Scientist: What surface of the target does this binder cover?

Colleague: The target is a TfoX N-terminal domain-containing protein from Actinomycetes. The 71-residue helical minibinder covers a patch of strands and loops rich in methionine and phenylalanine, with charged side chains around it. All structures and outcomes here are computed predictions, plausible but unverified by measurement.

Scientist: The target sequence is: MKMPKHTDEDKARFRDLVPEGPGVEVKPMFGSLGAFVNGNMFAGLFSPNIGVKLDPESLEELRGIEGSGPFGPAERPMGGYLSLPATFTDEQATAWVERAREYVATLPPKVKKPKPATKA

The starting binder, our first baseline, is: MTLKELERQIEELGLEEYEMDLFMFIAMLISKSPKSSYKKFKKDIREIIRNTSGNERRAAELILEYVEENQ

Folding the sequences together gives this model.
């Protein structure tokens, strides 16, 4: 396989598919892009594929749609992620990216400073 | 170090699922990128190392080792 190329078009589309909102940021990452909410990634671009992180029920739903596939290293796919089918319309892709954002927004925020202690 | 070995060592760190996904994504991106980008990648990885600790830092250190051995 040849080295992957990330076109300006692929990056522009990825940015357009990620809704703007409180705590949402699209960041350059090692030649590509990642979308974060409250410091936690919910979508990533690995051209031409877009991967989204979803709750278990949503993963099973997406896994049942033709053209979805694993996202991440071939021998160690990222758990909780799936690639969106290449045949999705922008509307379909946006809906699943938003679903991923909603899910990840329920998780604890990622901060670099010490977290408040949580007592059992 | 090969990509497969990097992935295995990161997995063995026992990161939270969330952190595991992030570092696996980073490893994938780097492994598929042109070597001409590795100078910038090392700078970015060192910044991650400076701003993390524990197993997150160890994961970033493993990725730095991978980049240095494959540049």

How does it sit on that patch?

Colleague: Binder helix 2 lies across the strands, helix 1 meets the target loop containing P73 and R76, and helix 3 gathers around the target's F30. Helix 4 adds a salt bridge to the target's K110.

Scientist: Before I put the binder swap I26->K on the order sheet, does it hurt binding?

Colleague: Yes, predicted binding suffers. I26, on helix 2, rests against the target's F30. Lysine still reaches F30 and adds the neighbouring M29, but it brings a charge to a greasy spot, which is probably costly. The binder's K4 also loses its salt bridge to target E75, and its M24 leaves target P73. I26 stays.

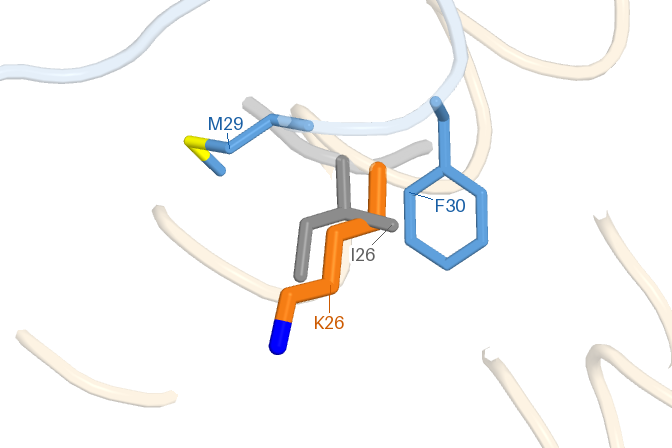
I26->K is shown with the old side chain in gray, the new one in orange, and target residues M29 and F30 in blue. Dashes in these pictures mark polar contacts in a single prediction; some don't hold up in repeat predictions, and the text doesn't count them.

Scientist: What is the expected binding outcome of L29->T?

Colleague: Probably diminished binding, so the baseline stands. L29, on helix 2, nestles among the target's M29, F30, S32 and F46. Threonine keeps only F30 and S32. Being shorter and more polar, it seems unable to span this hydrophobic stretch.

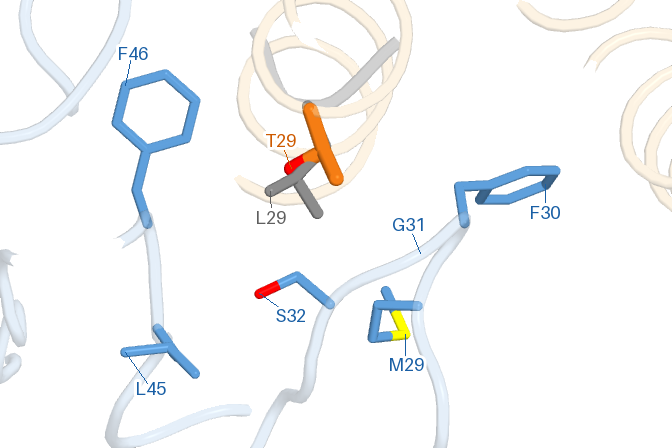
L29->T is shown with target residues M29, F30, S32 and F46.

Scientist: Is the E11->W variant likely to gain or lose affinity?

Colleague: Likely to gain. E11, on helix 1, lies against the target's R76 and forms a salt bridge with it. Tryptophan gives up the bridge but keeps the contact. A broad aromatic ring can pair well with arginine's flat, positive end, which may more than repay an exposed charge pair. This variant becomes the baseline.

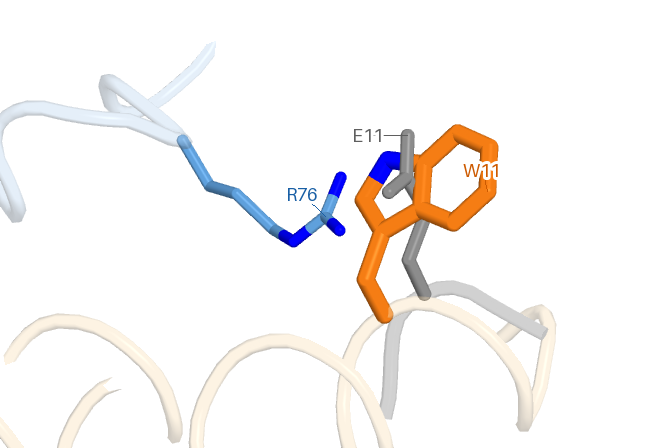
E11->W is shown beside the target's R76.

Scientist: Does D21->K lose or gain affinity relative to that baseline?

Colleague: It is predicted to lose a great deal. D21, on helix 2, pairs with the target's K53, touches its M78 and Y81, and hydrogen-bonds to its G79 backbone. The lysine variant cannot be placed reliably, so its contacts are unknown. Repulsion from K53, where there was attraction, is a reasonable inference. The swap is dropped.

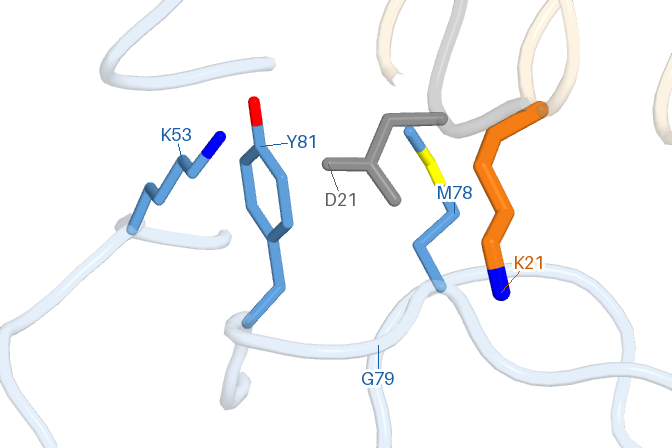
D21->K is shown with target residues K53, M78, G79 and Y81.

Scientist: Classify the effect of F25->I + I26->V on binding: increased, decreased or unchanged?

Colleague: Decreased, sharply, in the prediction. On helix 2, F25 sits among the target's M29, M41, G44, L45, F71 and M78, while the binder's I26 meets target F30. No trustworthy bound arrangement emerges for the variant. Both replacements are hydrophobic but smaller, suggesting that size and shape matter, though their effects cannot be separated. Neither is kept.

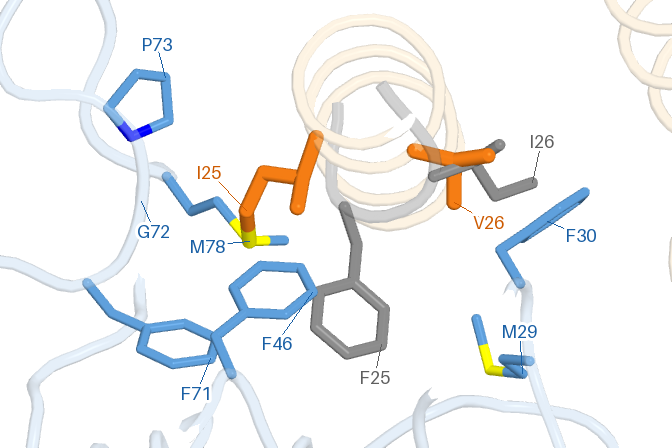
F25->I + I26->V is shown with target residues including M29, F30, F71 and M78.

Scientist: Before I order D21->E + D44->E, does it hurt binding?

Colleague: No, it is actually predicted to help, and both swaps enter the baseline. On helix 2, E21 keeps the salt bridge to target K53 and the contacts with M78 and Y81, while its hydrogen bond moves from the target's G79 backbone to that of G80. On helix 3, E44 still touches target F30 and adds a hydrogen bond to its backbone.

Longer acidic side chains may reach their partners more comfortably, but neither swap can take the credit alone. The gain comes despite binder M28 losing target F71, and binder R57 approaching the similarly charged target K113.

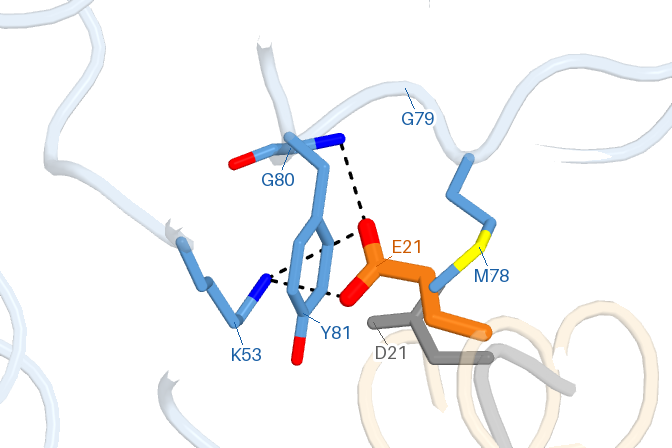
D21->E is shown with target residues K53, M78, G79, G80 and Y81.

Scientist: What outcome is expected for E7->Q?

Colleague: Probably unchanged binding. Glutamate and glutamine at this helix 1 position both lean on the target's P73, so that contact apparently needs no charge. The close approach of binder R57 to target K113 disappears, without evident benefit. The baseline keeps E7.

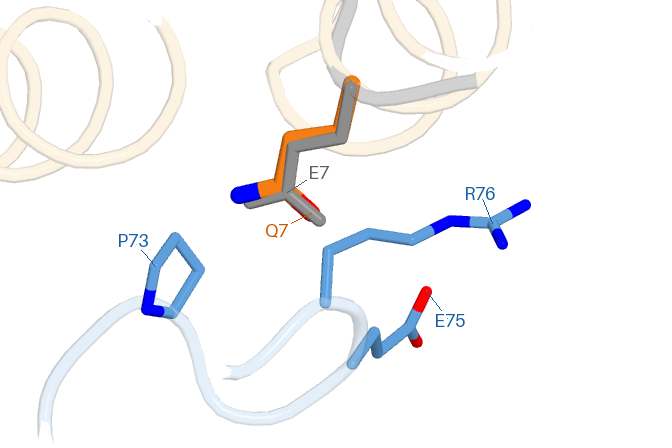
E7->Q is shown near target residues P73, E75 and R76.

Scientist: Assess whether E44->G + I45->Q is likely to gain or lose affinity.

Colleague: Likely to lose, and heavily. Both helix 3 residues contact the target's F30, with E44 also bonding to its backbone. The variant has no dependable placement. Glycine removes a side chain and tends to loosen helices, while glutamine makes a hydrophobic contact polar. Either could disturb the enclosure around F30, and the baseline takes neither.

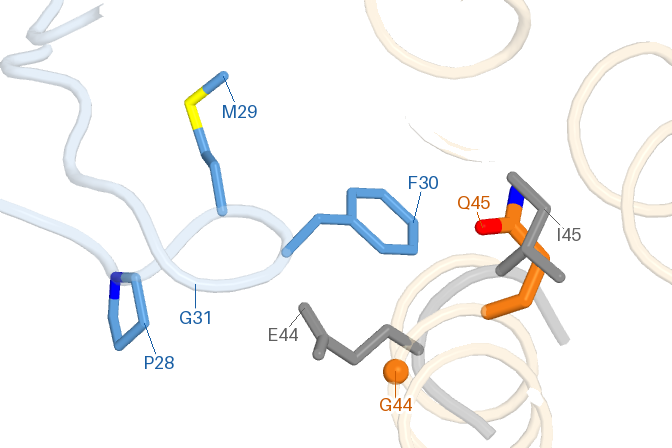
E44->G + I45->Q is shown with target residues P28, M29, F30 and G31.

Scientist: Tell me whether F25->Q + I45->L loses or gains affinity against the baseline.

Colleague: It loses much of its predicted affinity and is set aside. The binder's F25 normally fills the hydrophobic area around target M41 and F71, and its I45 touches target F30. The new arrangement is too uncertain to assign contacts. Trading an aromatic ring for a polar amide looks more disruptive than trading isoleucine for leucine, but this pair does not isolate the cause.

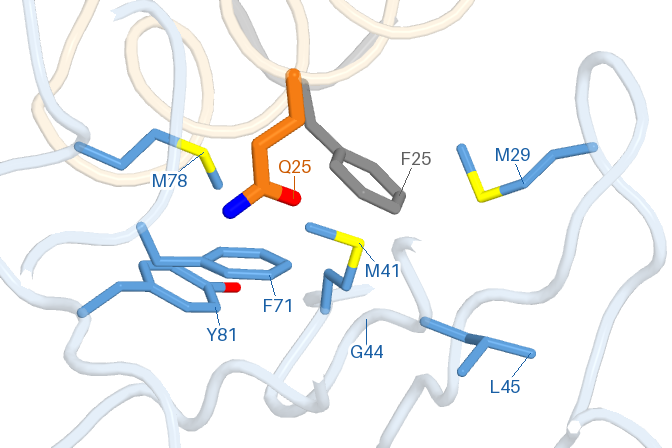
F25->Q is shown with the variant laid onto the earlier design's pose, among target residues including M29, M41, L45, F71 and M78.

Scientist: How would you classify binding after Y18->S?

Colleague: Increased, by prediction, so S18 joins the baseline. Y18, on helix 2, only grazes the target's N40, K53 and P108, and serine is similarly marginal near N40, K53 and L107. These contacts do not explain the gain. Binder R57 does move away from target K113, but that also happens with E7->Q, which brings no improvement.

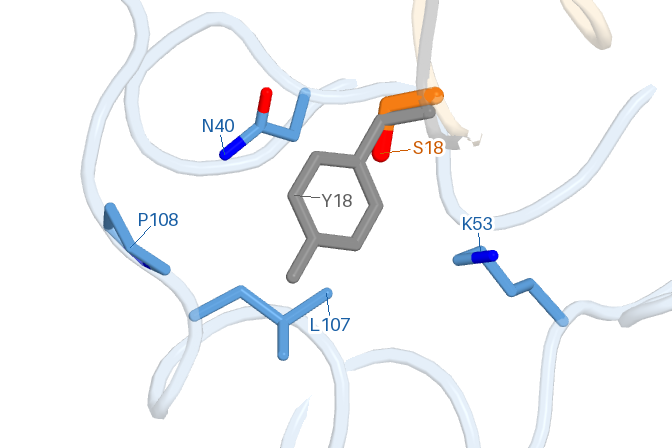
Y18->S is shown with target residues N40, K53, L107 and P108.

Scientist: Before K4->Y goes on the order sheet, does it hurt binding?

Colleague: No, it is modelled as essentially neutral. K4, on helix 1, lies against the target's E75 and forms a salt bridge, whereas tyrosine merely brushes it. That bridge seems to contribute little, perhaps because water competes for both charges. K4 stays.

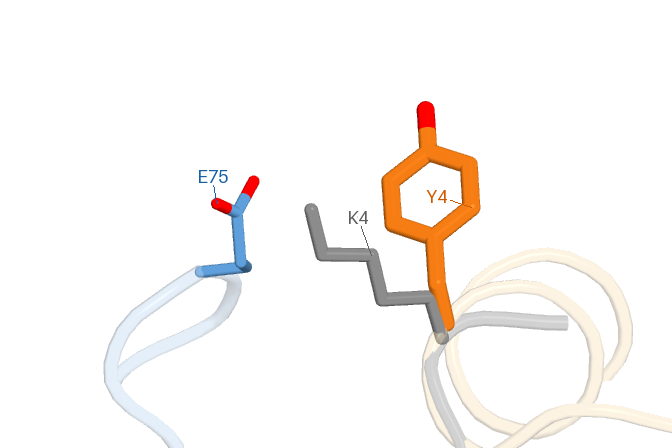
K4->Y is shown beside the target's E75.

Scientist: What should I expect from E44->Q?

Colleague: Probably unchanged binding. Glutamine stays against the target's F30 but loses the hydrogen bond to its backbone. Neither that bond nor the negative charge appears essential at this helix 3 position. The baseline retains E44.

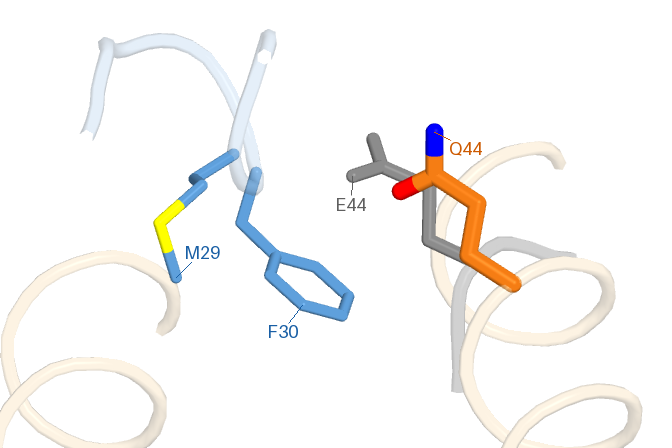
E44->Q is shown with target residues M29 and F30.

Scientist: Is E21->Q + F25->Q likely to gain or lose affinity?

Colleague: Likely to lose a lot, and the binder sits differently on the target. Its Q21 lacks the salt bridge to target K53 and the Y81 contact, keeps M78, and bonds to the backbone of G79 instead of G80. Binder Q25 leaves the hydrophobic cluster for the target's P73 and R76, bonding to the R76 backbone. These polar contacts apparently cannot replace a charge pair and a well-enclosed ring lost together. The baseline stands.

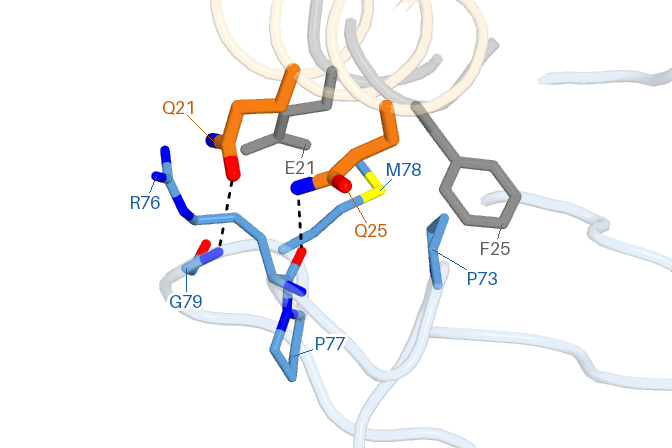
E21->Q + F25->Q is shown with the old binder laid onto the new pose, near target residues P73, R76, P77, M78 and G79.

Scientist: Relative to the baseline, does E7->D + I26->L gain or lose affinity?

Colleague: It loses, by a large computed margin. On helix 1, the shorter D7 gives up the target's P73 and only skims its R76. On helix 2, L26 keeps target F30 and adds M29. Lost reach or altered branching might matter, but these modest contact changes do not account for so large a drop. Neither swap is carried forward.

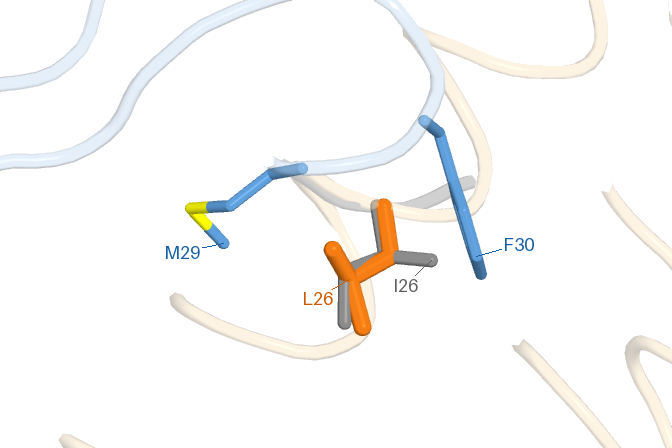
I26->L is shown with target residues M29 and F30.

Scientist: Classify the effect of E44->K + R50->Y on binding.

Colleague: Unchanged, as predicted, so the baseline holds. Both sit on helix 3. K44 still touches the target's F30, without the backbone hydrogen bond. R50 hardly reaches target K115, and Y50 finds no consistent partner. Glutamate, glutamine and lysine all have a hydrocarbon stem that could lie against a ring, which may explain the tolerance at position 44.

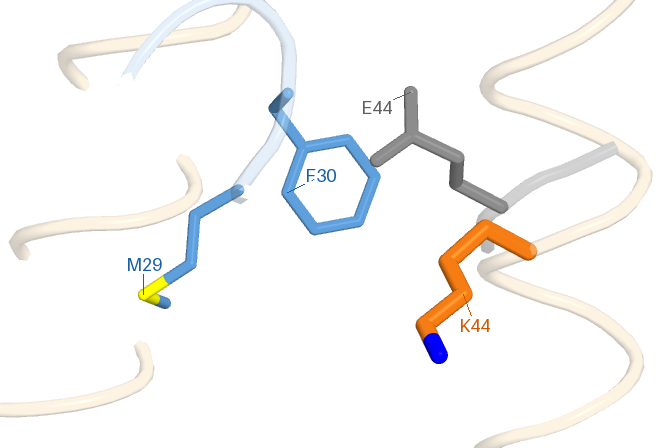
E44->K is shown with target residues M29 and F30.

Scientist: Before I order L29->Y, does it hurt binding?

Colleague: Yes, predicted binding suffers badly. The binder's L29 fits among target M29, F30, S32 and F46, but with tyrosine no convincing complex emerges. The rigid ring and its hydroxyl may be too bulky or polar for that space. Since threonine also falls short, the site seems to favor a medium-sized hydrophobic side chain. L29 stays.

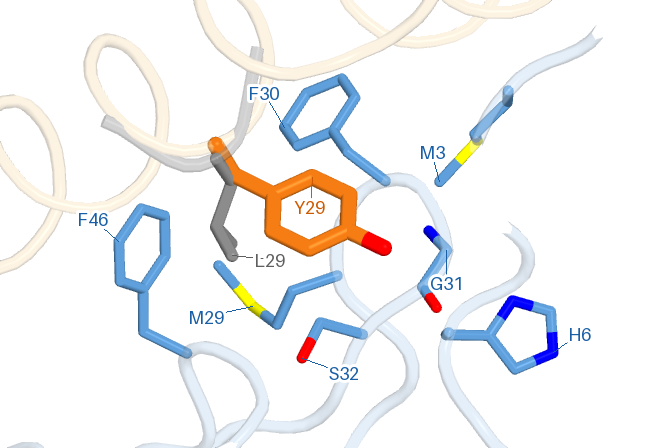
L29->Y is shown with target residues including M29, F30, S32 and F46.

Scientist: Which design ranks best overall?

Colleague: The one carrying E11->W + Y18->S + D21->E + D44->E. Its predicted binding is far better than the start's, and its interface is modelled with confidence.

Its sequence is: MTLKELERQIWELGLEESEMELFMFIAMLISKSPKSSYKKFKKEIREIIRNTSGNERRAAELILEYVEENQ

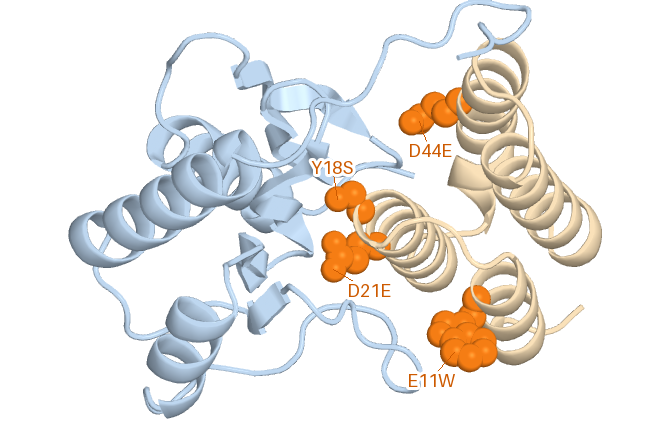
The whole final complex is shown with the target in pale blue, the binder in pale orange, and side chains that differ from the start as orange spheres.

Scientist: So what does this target want from a binder?

Colleague: The predictions favor a closely fitted hydrophobic face on binder helix 2: phenylalanine at 25, isoleucine at 26 and leucine at 29. Beside it, they favor an acid at 21 facing the target's K53, with glutamate in the best design. On helix 3, the binder's F41, I45 and I48 surround target F30, while position 44 accepts glutamate, glutamine or lysine. At the edges, they prefer tryptophan at binder position 11 against target R76, and serine at 18, while the charges at 4 and 7 appear dispensable.

They disfavor lysine at 21 or 26, and either a small polar residue or a bulky tyrosine at 29. Every variant replacing F25 fares far worse, as do those altering I45 and the one shortening E7, although each carries a second swap. Even exchanges between similar hydrophobic side chains deserve caution in this core.